Engineer: The target is a tetratricopeptide repeat protein from Streptomyces, possibly a single domain of it. Its sequence is: YHELGVVAQDRGRLEDAEDWYRKSLTINEDLDNRHGMASTYHQLGVVAQLRGRLEDAEDWYRKSLTINEDLDNRPGMASTYHQLGVVAQLRGRLEDAEDWYRKSLTI

The starting design is a 74-residue minibinder: MERLVEKFLEVFDLSENQRKAVRAIGEVVEEDGGSEEAKQKVANIIEDLGLEGHEEDFALMVFQQFVNAWEASQ

Predicted complex (target, then binder):
């Protein structure tokens, strides 16, 4: 699990954390840093999740997953699959959650 | 790494201590990547500059961003 990647979630203002990651995303895009983009999308997902914006969280995580798949970044894929499972579970979509968790365990 | 550091200094509205932290973290990552040694050096930077709470969280986010970029360049 990715506690190192979720720096500002419960200690700071979640609005400020979202702002930081949106600015970081712009920087990573300008520099064409695809690993940085995937990491930042993931962190935006975590912030959205902590703010209770589960649909937004899923959207951010899917963007991260797409890049991690393109990069064949299996640790990043596993992490993102896990978070998609957590979001599905929180939304009461338990079959979807199980499918995501299974992907996380087998990647 | 110099270009990434400059972008962070340009895009974020930072205090002088935050700017010092961003530059120092860039040097640590350039030399040590995301190693345990780098993590300890960053913890020392945060302590030495008196960064707490919000500013500490920002410095840790910067460290993670710089490690991600460094790994992509290896």
């Amino acid at each position: 699990y990715h506690e190192l990647g979720v720096v500002a979630q419960d200690r700071g203002r979640l609005e400020d954390a979202e702002d930081w990651y949106r600015k970081s995303l712009t920087i990573n895009e300008d520099l064409d840093n695809r690993h940085g983009m995937a990491s930042t999308y993931h962190q935006l997902g975590v912030v959205a999740q902590l703010r209770g914006r589960l649909e937004d969280a899923e959207d951010w995580y899917r963007k991260s997953l797409t890049i991690n798949e393109d990069l064949d970044n299996r640790p990043g894929m596993a992490s993102t699959y896990h978070q998609l499972g957590v979001v599905a579970q929180l939304r009461g979509r338990l079959e979807d959650a199980e499918d995501w968790y299974r992907k996380s365990l087998t990647i | 790494m110099e270009r990434l550091v400059e972008k962070f200094l340009e895009v974020f509205d930072l205090s002088e201590n935050q700017r010092k932290a961003v530059r120092a973290i860039g040097e640590v990552v350039e030399e040590d990547g995301g190693s345990e040694e780098a993590k300890q050096k960053v913890a020392n930077i945060i302590e030495d500059l008196g960064l707490e709470g919000h500013e500490e969280d920002f410095a840790l986010m910067v460290f993670q961003q710089f490690v991600n970029a460094w790994e992509a360049s290896q």

Where does it sit on the target?

Analyst: On a mostly helical surface, where the target's Trp20, Tyr21, Ile27 and Leu31 lie among polar residues such as Asp16, Lys23 and Ser24. The binder meets it with helix 1, the following loop and helix 4. All structures and outcomes here are computed predictions, not measurements.

Engineer: Each round builds on the best design so far, the incumbent. What does Glu31→Ala do, in the binder's helix 2?

Analyst: The modelled interface is essentially unchanged. Neither glutamate nor alanine keeps in contact with the target, so removing the charge has little to act on. The starting design remains the incumbent.

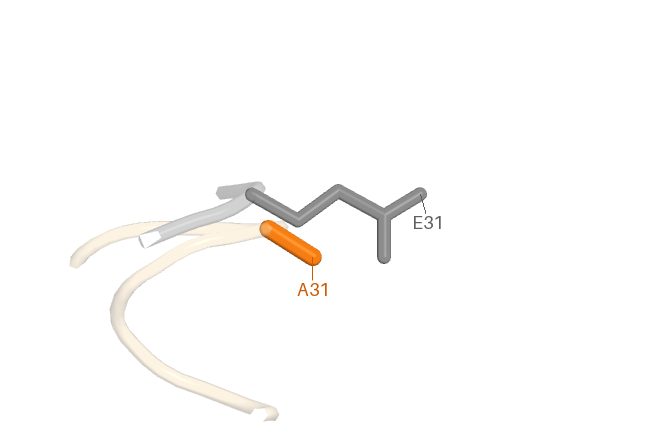
The binder's Glu31→Ala, with the old side chain gray and the new one orange; target residues, blue in close-ups, are too distant to appear. The close-ups each come from a single predicted structure, whose polar contacts are dashed; the text goes by what most predictions agree on, which may be fewer bonds.

Engineer: What about Met61→Phe, in helix 4?

Analyst: It is predicted to bind better and becomes the incumbent. Both side chains rest against the target's Trp20 and Tyr21, but a rigid ring probably fits those aromatic neighbours better than flexible methionine does. Nearby, the binder's Gln65 trades hydrogen bonds with target Asn28 and Thr40 for one with Ser24.

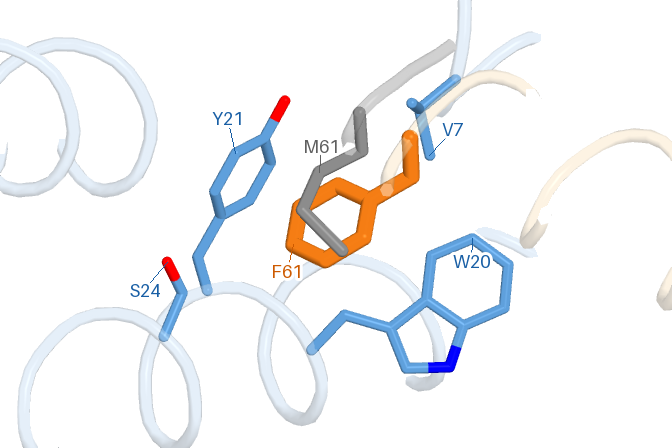
The binder's Met61→Phe beside target Val7, Trp20, Tyr21 and Ser24.

Engineer: How do Lys7→Arg, Phe12→Leu, Asn68→Thr and Glu71→Gln fare together?

Analyst: The modelled interface deteriorates sharply, and the set is dropped. In the binder's loop, Phe12 spans target Trp20, Lys23 and Ile27, whereas leucine reaches only Lys23. In helix 1, Arg7 keeps the salt bridge to target Asp30 but loses Leu31. In helix 4, Thr68 gives up a hydrogen bond to target Ser39, and Gln71 merely grazes target Tyr1. Losing the loop's ring is a plausible cause, though this round cannot isolate it.

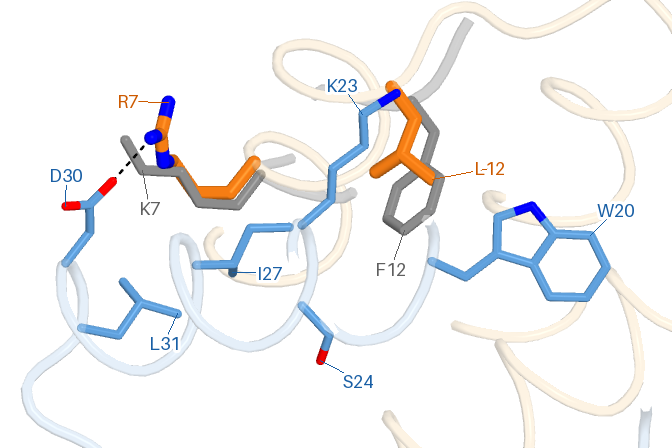
The binder's Lys7→Arg and Phe12→Leu, with target Trp20, Lys23, Ile27, Asp30 and Leu31.

Engineer: And Phe8→Lys alone, in helix 1?

Analyst: It is predicted to destabilize the complex greatly, so Phe8 stays. Lysine still touches target Ile27 and even adds a hydrogen bond to Ser24, while the binder's Phe12 loses contact with Ile27. That bond probably cannot repay the cost of replacing a ring with a charge beside a hydrophobic patch.

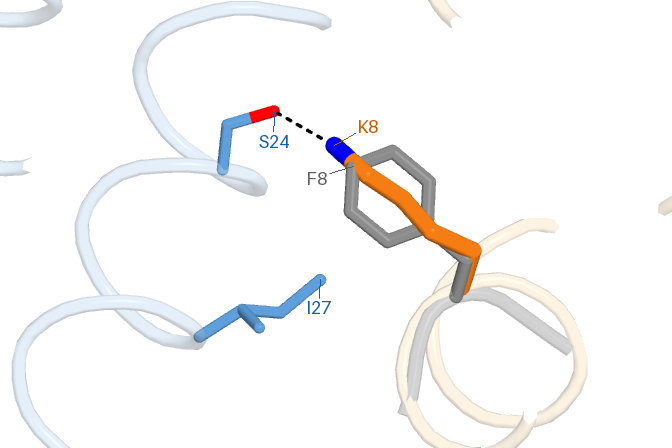
The binder's Phe8→Lys next to target Ser24 and Ile27.

Engineer: What comes of Phe58→Tyr, in helix 4?

Analyst: It performs about the same in silico and is not kept. Either ring lies against the target's Trp20, and the added hydroxyl finds no partner across the interface.

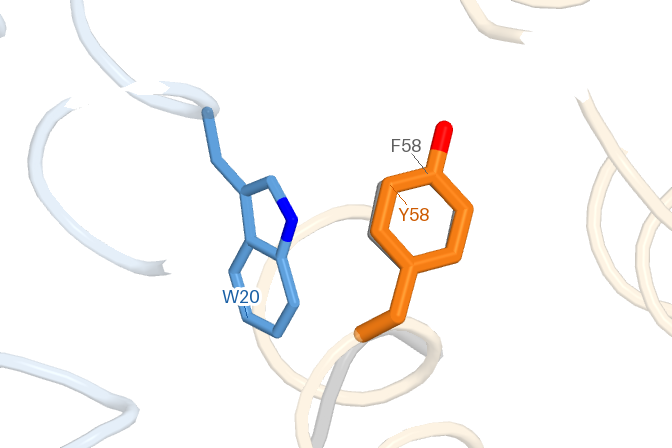
The binder's Phe58→Tyr with target Trp20.

Engineer: Suppose Leu4→Met, Phe8→Glu, Phe61→Met and Glu71→Asp come together.

Analyst: That variant is predicted to bind far worse, and the incumbent stands. It cannot be placed reliably on the target, so its contacts are unknown. Beforehand, the binder's Leu4 touches target Leu31, Phe8 touches Ile27, and Phe61 touches Trp20 and Tyr21, while Glu71 has no lasting partner. A charge at position 8 and the reversal at 61 are both suspects, given the earlier single changes.

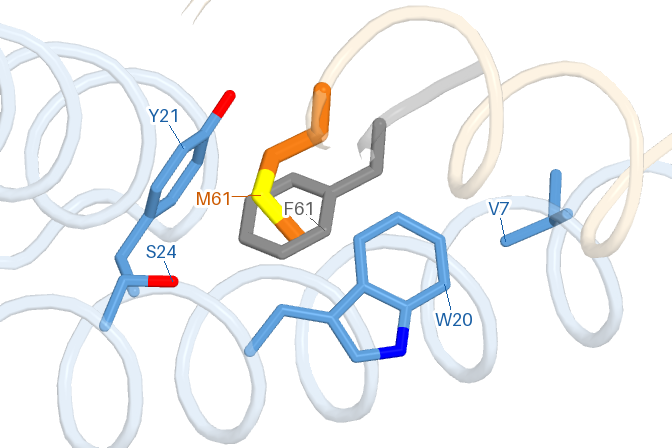
The binder's Phe61→Met among target Val7, Trp20, Tyr21 and Ser24.

Engineer: What does Gln64→Glu do, in helix 4?

Analyst: Predicted binding holds level, so Gln64 stays. Glutamine only brushes the target's His2, Leu4 and Gly5, while glutamate forms a hydrogen bond to its Tyr21. The cost of drawing a carboxylate out of water may cancel that gain.

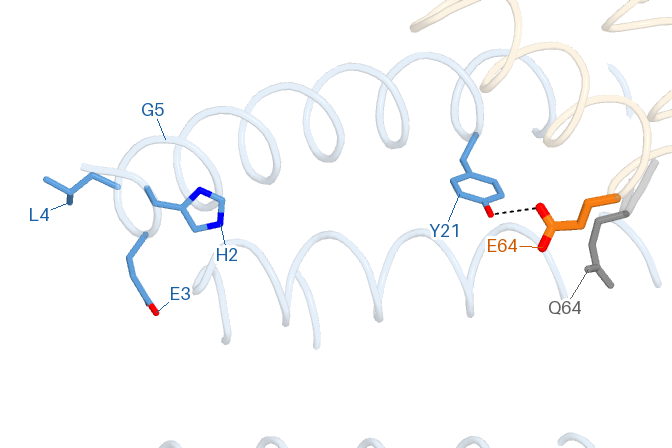
The binder's Gln64→Glu near target His2, Leu4, Gly5 and Tyr21.

Engineer: And Phe58→Gln, in the same helix?

Analyst: It matches the incumbent in silico without replacing it. Glutamine leans on target Trp20 as the ring does, although the binder's Gln65 loses its hydrogen bond to target Ser24. Together with the tyrosine result, this suggests position 58 tolerates quite different side chains.

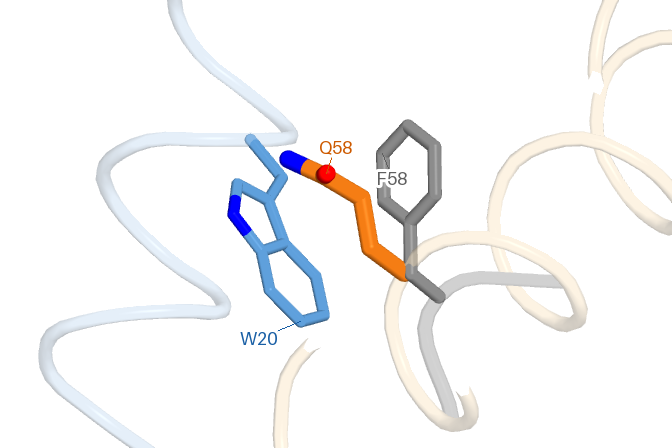
The binder's Phe58→Gln beside target Trp20.

Engineer: How about Val11→Asp, Phe12→His, Asp57→Gly and Phe61→Arg?

Analyst: They are expected to hurt severely and are discarded. No dependable bound arrangement emerges, so only the old contacts can be described. The binder's Val11, in helix 1, and Phe12 cover target Lys23 and Ile27. Its Asp57, in helix 4, forms a salt bridge with target Arg13 and joins Phe12 and Phe61 around target Trp20. Putting charges at hydrophobic positions probably disrupts that packing, and glycine may loosen the helix, but the blame cannot be divided.

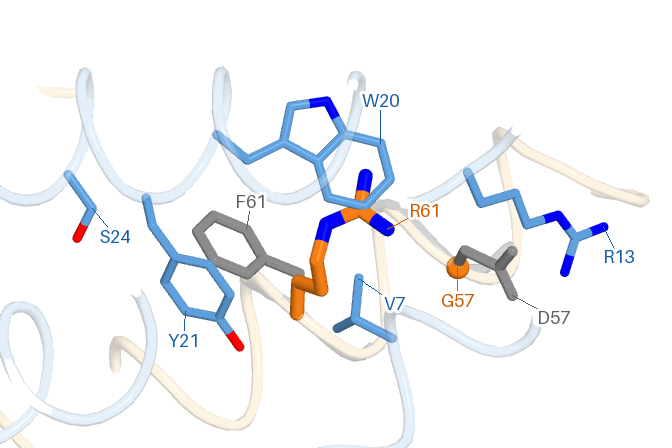
The binder's Phe61→Arg and Asp57→Gly, laid onto the earlier design's pose, with target Val7, Arg13, Trp20 and Tyr21.

Engineer: What happens with Arg3→Lys, Phe12→Gln, His54→Asn and Phe58→Tyr?

Analyst: The combination underperforms badly in silico, leaving the incumbent in place. The binder's Gln12 hydrogen-bonds to target Lys23 but lacks the ring's contacts with Trp20 and Ile27. In helix 4, Asn54 keeps target Trp20 but loses histidine's hydrogen bond to Asp16. In helix 1, position 3 still touches target Leu31, though the binder's Leu4 no longer does. Since Phe58→Tyr is neutral alone, positions 12 and 54 are likelier causes.

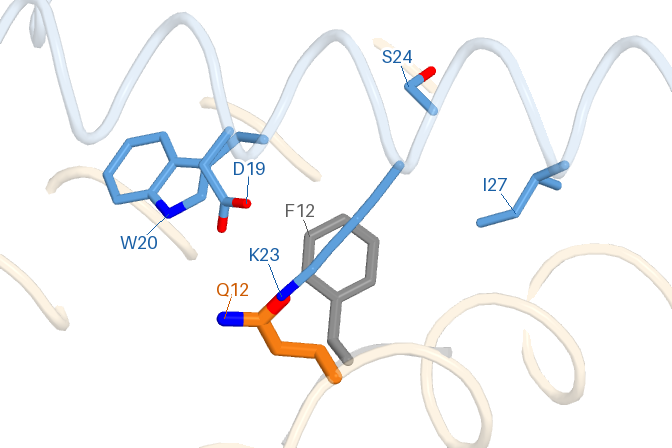
The binder's Phe12→Gln with target Trp20, Lys23, Ser24 and Ile27.

Engineer: What about Phe8→Tyr, in helix 1?

Analyst: The modelled interface improves, and Tyr8 joins Phe61 in the incumbent. The ring stays on target Ile27 while the hydroxyl hydrogen-bonds to target Ser24, which the binder's Gln65 releases. Lysine reaches these same partners with the opposite result, so the benefit seems to depend on making that bond from an uncharged aromatic side chain.

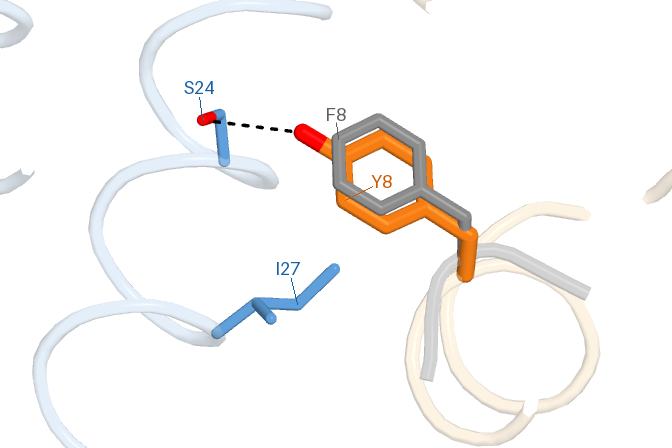
The binder's Phe8→Tyr next to target Ser24 and Ile27.

Engineer: And Lys39→Arg, in helix 3?

Analyst: It is expected to make no real difference and is left out. Both side chains are positive, and neither settles against the target in this round.

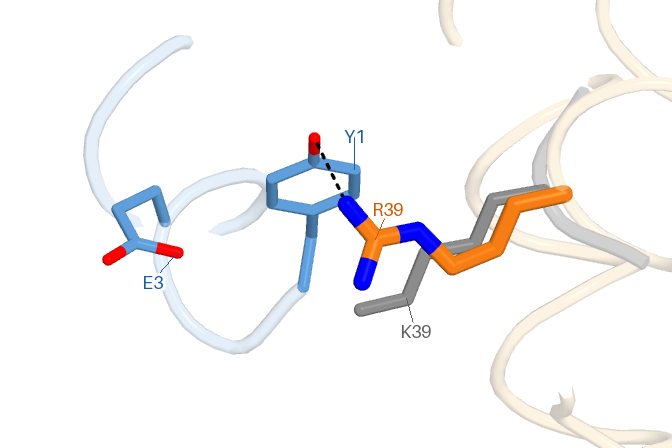
The binder's Lys39→Arg with target Tyr1 and Glu3.

Engineer: How do Leu4→Met, Tyr8→Phe, Glu52→Ser and His54→Arg compare with the incumbent?

Analyst: They are predicted to bind about equally well, so nothing is carried forward. The binder's Arg54 replaces a hydrogen bond to target Asp16 with a salt bridge. Meanwhile Phe8 loses the bond to target Ser24, which the binder's Gln65 recovers, and Met4 only skims target Ile27, Asn28 and Leu31. Loop position 52 stays out of contact. Gains and losses may be cancelling.

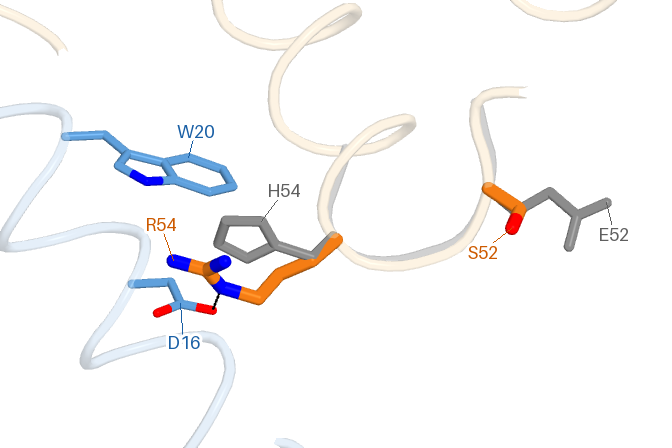
The binder's His54→Arg and Glu52→Ser, with target Asp16 and Trp20.

Engineer: What does Gly53→Ala do, in the loop before helix 4?

Analyst: The modelled interface is about as good as before, and glycine is retained. It has only a glancing contact with target Arg13 and alanine has no steady one, so little appears to be at stake.

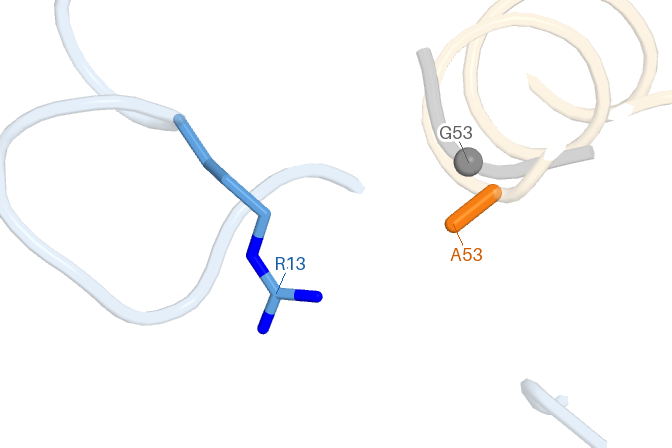
The binder's Gly53→Ala near target Arg13.

Engineer: What of Val11→His, Phe12→Tyr, His54→Lys and Phe61→Tyr?

Analyst: Together they are predicted to destabilize the complex markedly, and none is kept. The binder's Tyr12 hydrogen-bonds to the target backbone at Trp20 and Ser24, Tyr61 does so at Trp20, and Lys54 forms a salt bridge with target Asp16. However, His11 loses target Lys23, Tyr12 loses Ile27, and the binder's Arg3 leaves Leu31. Burying polar groups where nonpolar ones sat may cost more than the new bonds return, though no single change can be blamed.

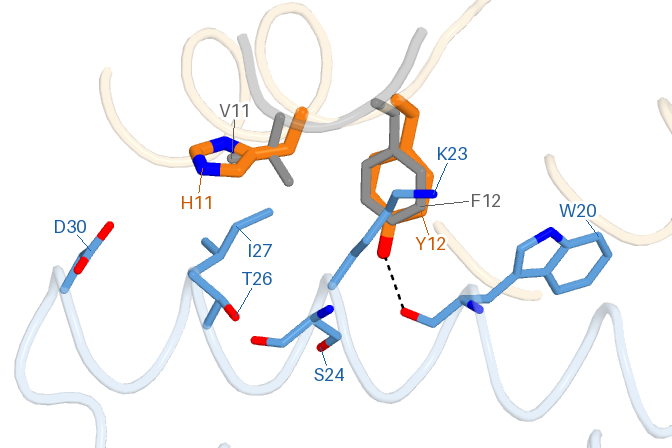
The binder's Phe12→Tyr and Val11→His, with target Trp20, Lys23, Ser24 and Ile27.

Engineer: And Leu4→Tyr, Lys39→Arg, Glu52→Ser and His54→Arg?

Analyst: This set outperforms the incumbent in silico and replaces it. The binder's Tyr4 keeps leucine's contact with target Leu31, extends to Ile27 and hydrogen-bonds to Asn33. Arg54 forms the salt bridge with target Asp16 but leaves Trp20, Arg39 now rests on target Tyr1, and Ser52 has no steady partner. The binder's Ala72 loses target His35. Tyr4 is a tempting explanation, since the other changes appear in neutral rounds, but it is never tested alone.

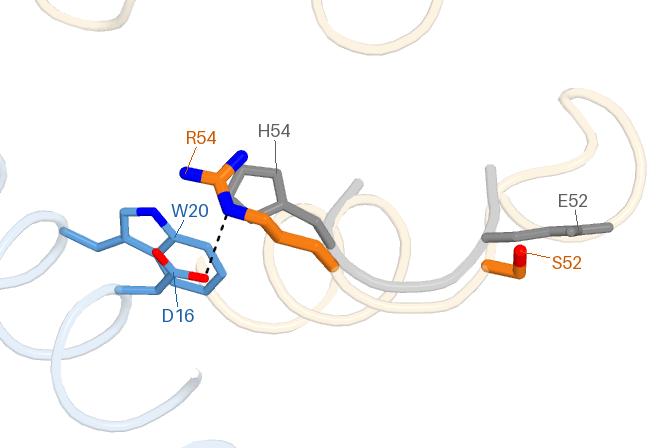
The binder's His54→Arg and Glu52→Ser, shown with target Asp16 and Trp20.

Engineer: Which design is best overall?

Analyst: The one carrying Leu4→Tyr, Phe8→Tyr, Lys39→Arg, Glu52→Ser, His54→Arg and Met61→Phe. It is predicted to bind far better than the start, with a confidently modelled interface. Its sequence is: MERYVEKYLEVFDLSENQRKAVRAIGEVVEEDGGSEEARQKVANIIEDLGLSGREEDFALFVFQQFVNAWEASQ

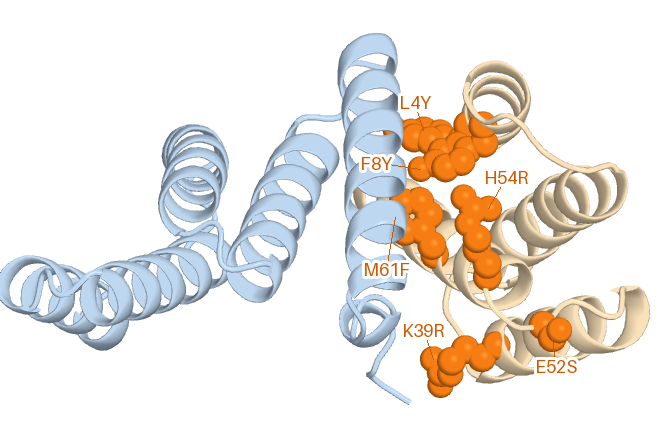
The final complex, with the target pale blue, the binder pale orange and side chains that differ from the start as orange spheres.

Engineer: So what does this target want from a binder?

Analyst: The predictions favor aromatic side chains along the target's Trp20, Tyr21, Ile27 and Leu31. The clearest evidence is for the binder's Phe61 and Tyr8, each supported by a single change. Its Tyr4, Val11 and Phe12 cover the rest of that patch, though their support comes from grouped changes.

Around the edge, the favored design pairs binder Lys7, Arg54 and Asp57 with target Asp30, Asp16 and Arg13, respectively. Binder positions 31, 39, 53, 58 and 64 tolerate the substitutions tried alone.

The predictions argue against a charge at position 8, and against combinations that shrink Phe12 or make positions 11, 12 and 61 more polar. Extra hydrogen bonds are no guarantee of improvement, and appear to help only when the hydrophobic packing is preserved.